# Editing an antibody Fv against ribonuclease VapC3

The target is ribonuclease VapC3 from Cyanophyceae: MSKFVVDANVAIKWVLPEIHSEIAQRLLDDTYELLVPDFFFSEIGNILWKRVRRGETTLELAQTDLTVLMTGDLQIYPSQSLMPTALEIAVRVDQAVYDCVYLSLAVMNQCQMVTADERFYNAIARDVLSPYLCWIENLL

The starting Fv has heavy (HC) and light (LC) chains, each numbered sequentially: VH: QITLKESGPTLVKPTQTLTLTCTFSGFVLLTWLRRLSWIRQPPGKALEWLASIKYNDDKYYNPSLKSRLTVTKDTSKNQVVLTMTNMDPVDTATYYCARSKGRAFAYWGQGTLVTVSS VL: DIQMTQSPSSLSTSVGDRVTITCRASQDIDSNLAWYQQKPGKAPKLLIYDADSLESGVASRFSGSGSGTDFTFTISSLQPEDVATYFCQQTYSDPRTFGQGTKLEIK

The predicted pose of the binder on its target:
Amino acid sequence: MSKFVVDANVAIKWVLPEIHSEIAQRLLDDTYELLVPDFFFSEIGNILWKRVRRGETTLELAQTDLTVLMTGDLQIYPSQSLMPTALEIAVRVDQAVYDCVYLSLAVMNQCQMVTADERFYNAIARDVLSPYLCWIENLL
Amino acid sequence: QITLKESGPTLVKPTQTLTLTCTFSGFVLLTWLRRLSWIRQPPGKALEWLASIKYNDDKYYNPSLKSRLTVTKDTSKNQVVLTMTNMDPVDTATYYCARSKGRAFAYWGQGTLVTVSS
Amino acid sequence: DIQMTQSPSSLSTSVGDRVTITCRASQDIDSNLAWYQQKPGKAPKLLIYDADSLESGVASRFSGSGSGTDFTFTISSLQPEDVATYFCQQTYSDPRTFGQGTKLEIK
């Protein structure tokens, strides 16, 4: 069964109509195992909170979207166990440690992290770990 | 956490068409259902897979019953519908909808007994 | 179609005993096998997936093993609430097919 690590910017496309939402939905095929670190849900909450603050949605709708993602078929990993490797990566590539936690999870599981964050993708492109990162348009 | 519920007639006459609906809880959108399946169990017998529908509208049918089965979904209503034509008394069974987790069926409705008789 | 053969068809044993149920596939299915528990009048409940992986919320006394064509389901110490019918299912290909079941009772 193919495994993918999914970041919050990719997963939010499942509940909000955004660019690449159709491509992101291909990850929902039942042949894929989808992995996230536990703070993934805090990132989702922050994305939804920003939309509520900008008047783009309501608290009630945002809570529904959050519930959809919380009840989803995601394998959740404790981020604490991923932090030593994530910190090493973050220092080497000069990127936020929370983005590198996702990449650390992909390395641990011998699979790819799917991302729609172009800055992060480009920062990793020259690193030895570039094979563990997949740009959302190229995955499927 | 995911709740599935089958609904439809409990008594059907031979030759009639059966229509069953699987309705999801308000917290589960069809985009999360990856693959939803219809499975039946005649009284005292083994389970038999009937049909599946995926998030992308791909459909799969048991080859032995394919000419009689149609599965559709309506994402706006959180529903998946099974239609089975030309019902016969041997089709008397409890009908379940189930959602896959990976390749296994992790979430099941409570089932609905459909009796086919004159 | 892949035929799933389960044995025994029924089993009666005592609380605290180890229970073993076997399932044989008519062809190599790798590790694509699930085990279910079904109580009378209830829907099946998934216990084991991918031959040996325990479903979330399932008691640790349940386990599975095997690959290829021969698979084993074990209850390490039978509890009164484990009275049910147990069956395997191949998850390798469509049509998905199920074993006929093993009815487990307590003496």

All structures and binding effects here are computed predictions, not experimental findings.

## Step 1: HC G102->L

Does HC G102->L, in CDR-H3, leave affinity intact? Predicted affinity actually rises sharply. Glycine only grazes the target, whereas leucine packs against target Y32 and E33 and forms a backbone hydrogen bond with D30. HC R99 also gains a salt bridge to target D73, though HC K54 loses one to D30. Leucine probably covers unused surface and steadies the loop. This variant becomes the parent, on which further edits are made.

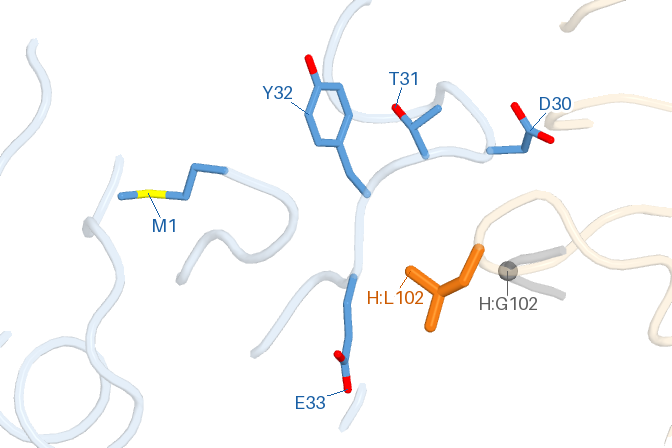
HC G102->L near target D30, Y32 and E33, with the old residue gray, the new orange and the target blue. Only one of the repeated predictions is pictured each time, with dashes for its possible hydrogen bonds; a bond that most other predictions lack is treated as absent in the text.

## Step 2: HC R35->H

If built, would the CDR-H1 variant HC R35->H beat the parent? Probably not; it is predicted to fall far short. Both residues rest against target D30, but mostly neutral histidine may suit that acid less well. Neighboring HC W32 and R34 also lose contacts, and a new salt bridge from LC R96 to target D30 apparently cannot compensate.

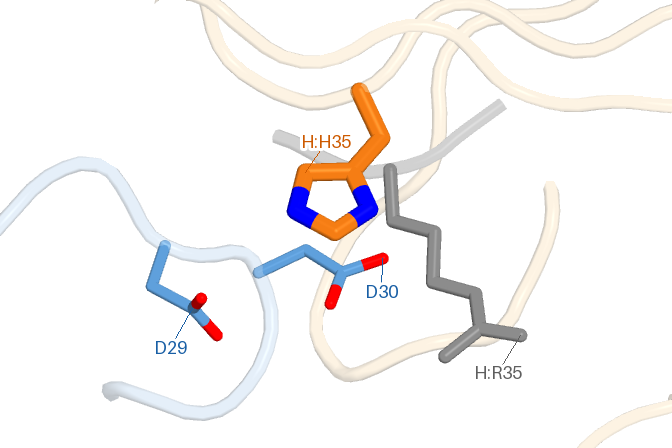
HC R35->H beside target D29 and D30.

## Step 3: HC Y55->F

Is the effect of HC Y55->F, in CDR-H2, positive, negative or null? Strongly negative for predicted affinity. Tyrosine lies against target Q25, L28 and D29, while phenylalanine makes no lasting contact. The hydroxyl may help hold the ring on this partly polar surface.

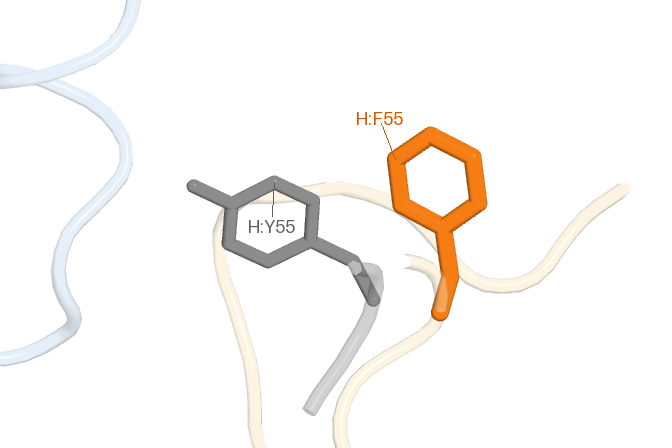
HC Y55->F, with the parent overlaid on the new pose and no target residue close enough to draw.

## Step 4: HC Y55->T

Would swapping the parent for HC Y55->T improve binding? No, the prediction is a lateral move, and tyrosine stays. Threonine retains the contact with target L28, while HC K54 adds packing against target D29. An aromatic ring therefore seems dispensable.

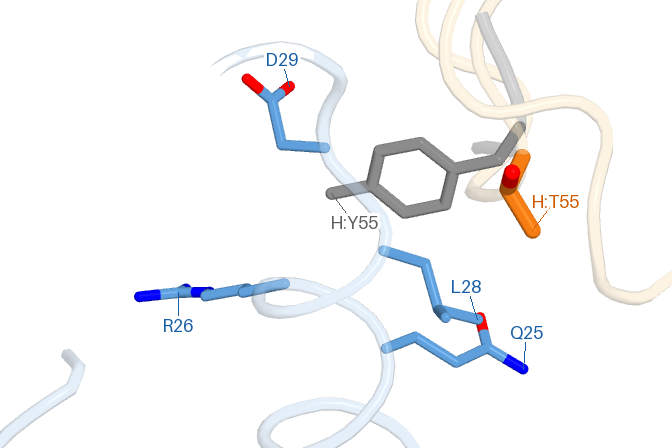
HC Y55->T beside target Q25, L28 and D29.

## Step 5: HC Y55->G

Does binding get better or worse with HC Y55->G? Much worse, by prediction. Glycine lets go of target Q25, L28 and D29, and CDR-H1 loses contacts with target V68. Unlike threonine, it has no side chain to reach L28, which may explain the difference.

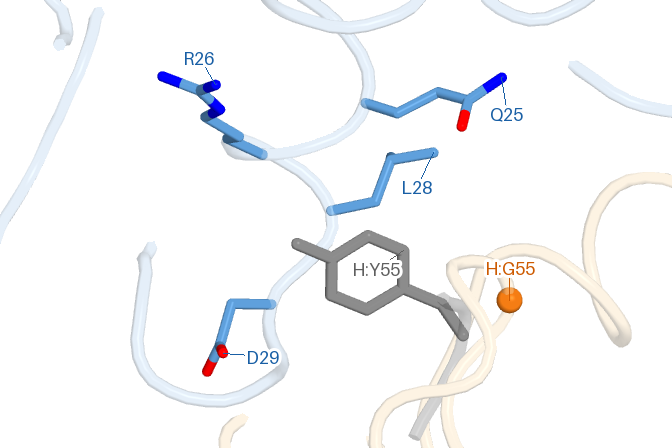
HC Y55->G with target Q25, L28 and D29.

## Step 6: HC K54->H

Will HC K54->H, in CDR-H2, let the binder engage more strongly? No, it is expected to bind far less strongly. Lysine forms a salt bridge with target D29, whereas histidine merely brushes L28 and D29. It probably lacks both the reach and the charge.

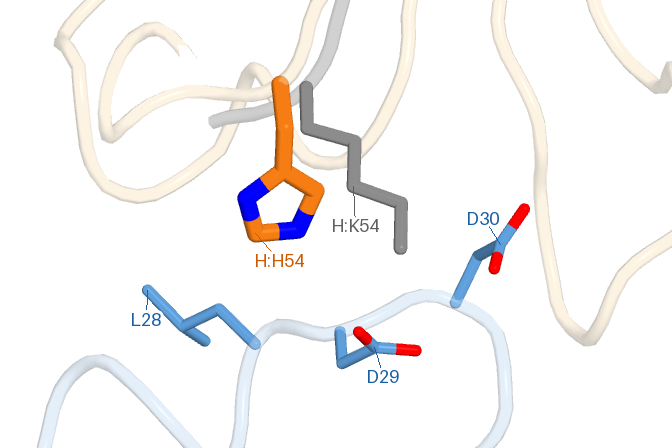
HC K54->H near target L28, D29 and D30.

## Step 7: HC S100->R

Does HC S100->R, in CDR-H3, preserve affinity? No, predicted affinity drops steeply. Serine fits against target D30, but arginine only skims D30 and D73. Although HC R35 gains a salt bridge to target D30, HC Y55 loses its packing. Even beside acids, a bulky positive residue can apparently disturb the fit.

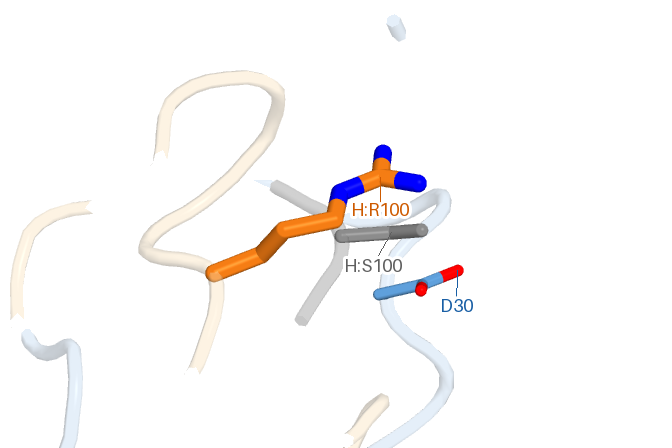
HC S100->R beside target D30.

## Step 8: HC R34->Y

Assuming HC R34->Y were made in CDR-H1, would it outdo the parent? Probably not; predicted binding is far weaker. Arginine forms a salt bridge with target D73, hydrogen-bonds to the backbones of D29 and Y32, and touches L28 and D30. Tyrosine is unlikely to reproduce that network, though the variant cannot be placed reliably enough to read its contacts.

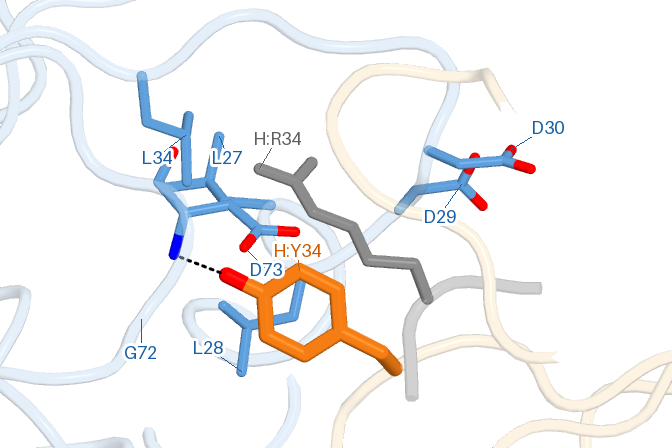
HC R34->Y among target L28, D29, D30 and D73.

## Step 9: HC K101->R

Is HC K101->R, in CDR-H3, positive, negative or neutral for affinity? Positive in the prediction, so it joins the parent. Lysine lightly touches target D30 and D73, and arginine only grazes D30. The charge is unchanged, and these contacts do not explain the gain.

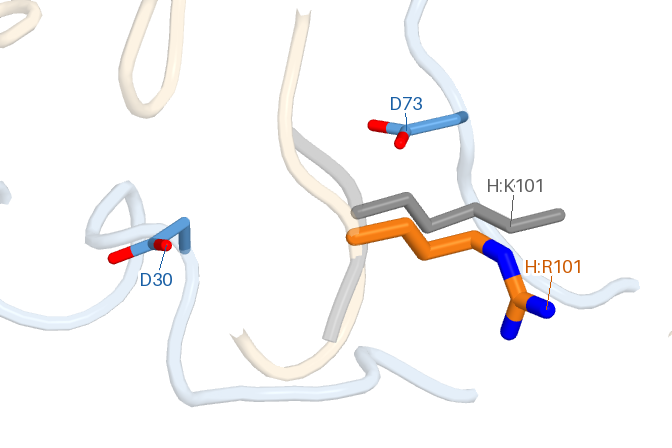
HC K101->R with target D30 and D73.

## Step 10: HC R103->G

Would trading the parent for the CDR-H3 variant HC R103->G improve binding? No, it is a predicted setback. Arginine's packing on target T31 and its backbone hydrogen bond with D30 both disappear. Glycine could make that bond in principle, but may leave the loop too flexible.

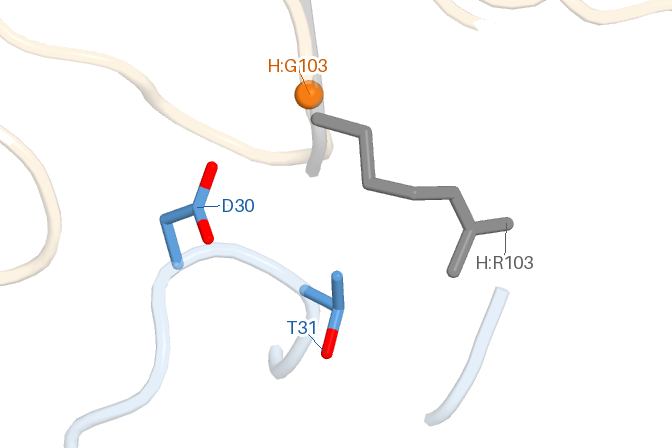
HC R103->G near target D30 and T31.

## Step 11: HC R103->K

Is binding better or worse with HC R103->K? Most likely neither, the prediction says, and arginine stays. Lysine keeps the backbone bond to target D30 and the packing on T31, suggesting that either long, positive side chain serves.

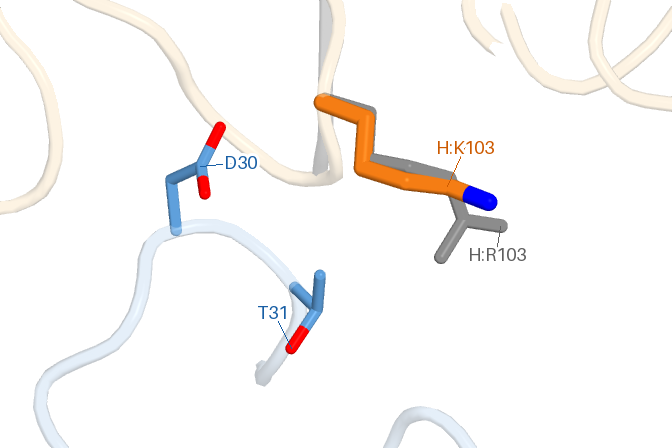
HC R103->K near target D30 and T31.

## Step 12: HC R34->I

Will HC R34->I tighten the binder's hold? No, the computed hold is much weaker. As with tyrosine, no dependable pose emerges. Short, nonpolar isoleucine cannot supply arginine's salt bridge to target D73 or its side-chain hydrogen bonds, which likely accounts for the loss.

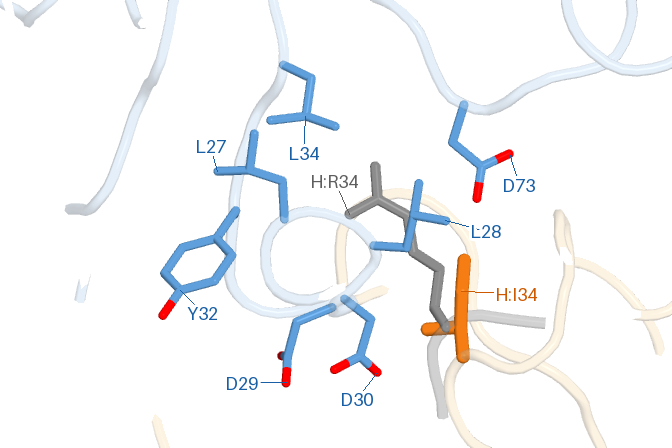
HC R34->I among target D29, D30, Y32 and D73.

## Step 13: HC W32->F

Does HC W32->F, in CDR-H1, keep affinity intact? No, modelled affinity drops. Phenylalanine still occupies the hydrophobic patch around target W14 and L28, but loses target L34 and L74 and the hydrogen bond to V68's backbone. HC R34 also loses its salt bridge. Tryptophan's larger ring and its NH donor probably both matter.

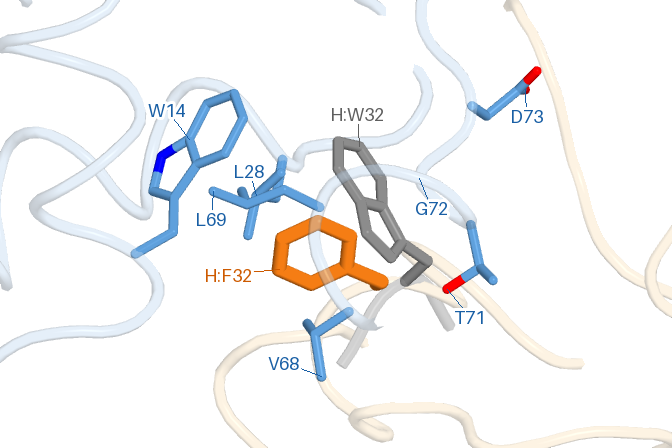
HC W32->F among target W14, L28, V68 and L69.

## Step 14: HC Y55->R

Would HC Y55->R, once built, bind better than the parent? Probably not; it is expected to fall short. In this parent, tyrosine hydrogen-bonds to target Q25's backbone. Arginine also bonds to Q25 and keeps packing on Q25 and L28, but loses D29 despite their opposite charges. The retained contacts may limit the damage.

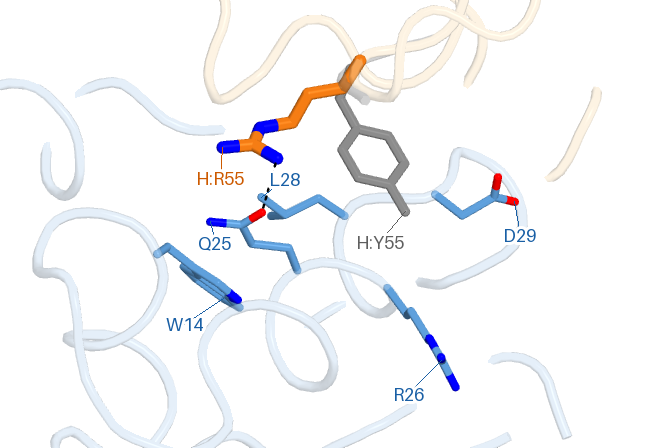
HC Y55->R beside target Q25, R26, L28 and D29.

## Step 15: HC Y55->P

Does HC Y55->P have a positive, negative or null effect on affinity? The computed effect is strongly negative. Tyrosine's contacts with target Q25, L28 and D29 vanish, and proline forms no stable replacement. As with phenylalanine and glycine, leaving this patch appears costly.

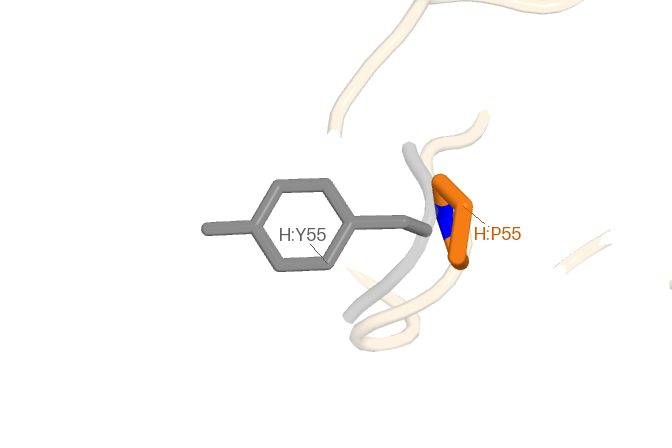
HC Y55->P, with the parent overlaid on the new pose and no target residue near enough to show.

## Step 16: HC L29->S

Would replacing the parent with the CDR-H1 variant HC L29->S improve binding? Yes, it is a predicted improvement and is carried forward. Leucine has no consistent target contact in the parent, whereas serine settles against target V68. The smaller residue may let the loop sit closer to that helix.

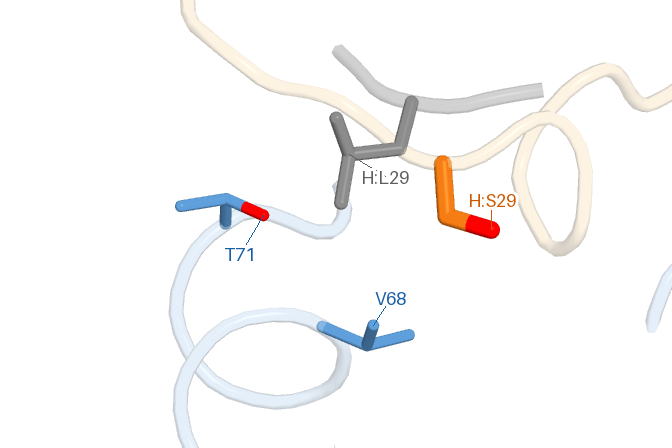
HC L29->S near target V68 and T71.

## Step 17: HC T31->I

Will HC T31->I, in the same loop, make the binder engage more strongly? Yes, by prediction, and the edit is kept. Threonine only brushes target W14, L28 and V68, while isoleucine packs against L28 and V68. A larger, nonpolar branched side chain plausibly matches these hydrophobic residues better.

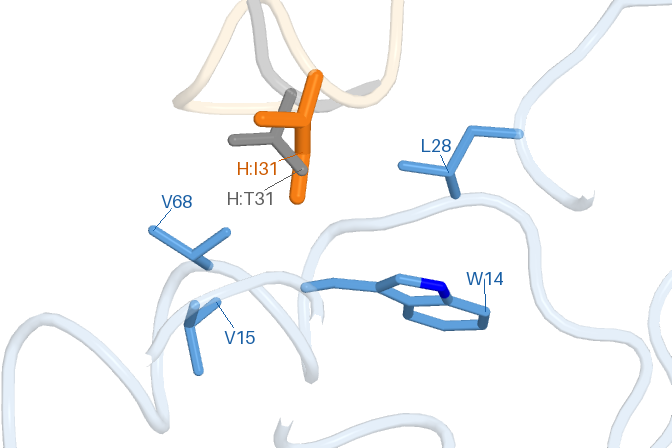
HC T31->I among target W14, V15, L28 and V68.

## What this target wants

The best design overall carries HC G102->L/K101->R/L29->S/T31->I and is predicted to bind far better than the start: VH: QITLKESGPTLVKPTQTLTLTCTFSGFVSLIWLRRLSWIRQPPGKALEWLASIKYNDDKYYNPSLKSRLTVTKDTSKNQVVLTMTNMDPVDTATYYCARSRLRAFAYWGQGTLVTVSS VL: DIQMTQSPSSLSTSVGDRVTITCRASQDIDSNLAWYQQKPGKAPKLLIYDADSLESGVASRFSGSGSGTDFTFTISSLQPEDVATYFCQQTYSDPRTFGQGTKLEIK

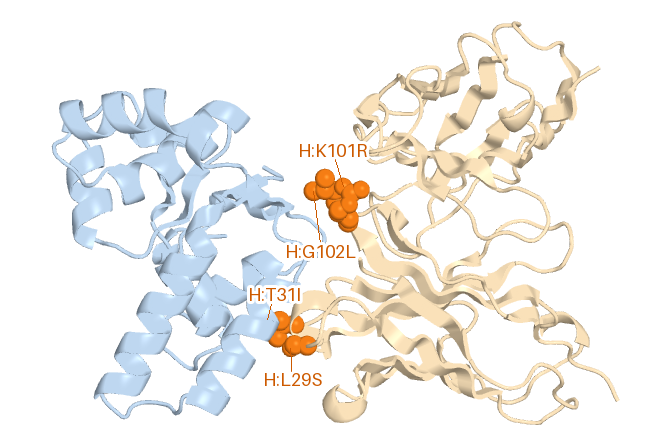
The final complex, with the target pale blue, the binder pale orange and the changed side chains as orange spheres.

The predictions favor a heavy-chain interface spanning two kinds of surface. On the hydrophobic patch around target W14, L28 and V68, they favor tryptophan at HC 32, isoleucine at HC 31 and a small serine at HC 29.

Around acidic target D29, D30 and D73, they favor long, positive side chains: HC R34, R35 and K54, with HC R99 adding a salt bridge that no edit tests. CDR-H3 does best with serine at 100, arginine at 101, leucine at 102 to cover target Y32 and E33, and arginine or lysine at 103. At HC 55, tyrosine or threonine is preferred, each staying in touch with target L28.

The predictions argue against removing charge at HC 34, 35 or 54, shrinking HC W32, crowding HC 100, using glycine at HC 102 or 103, and placing phenylalanine, glycine, proline or, less severely, arginine at HC 55.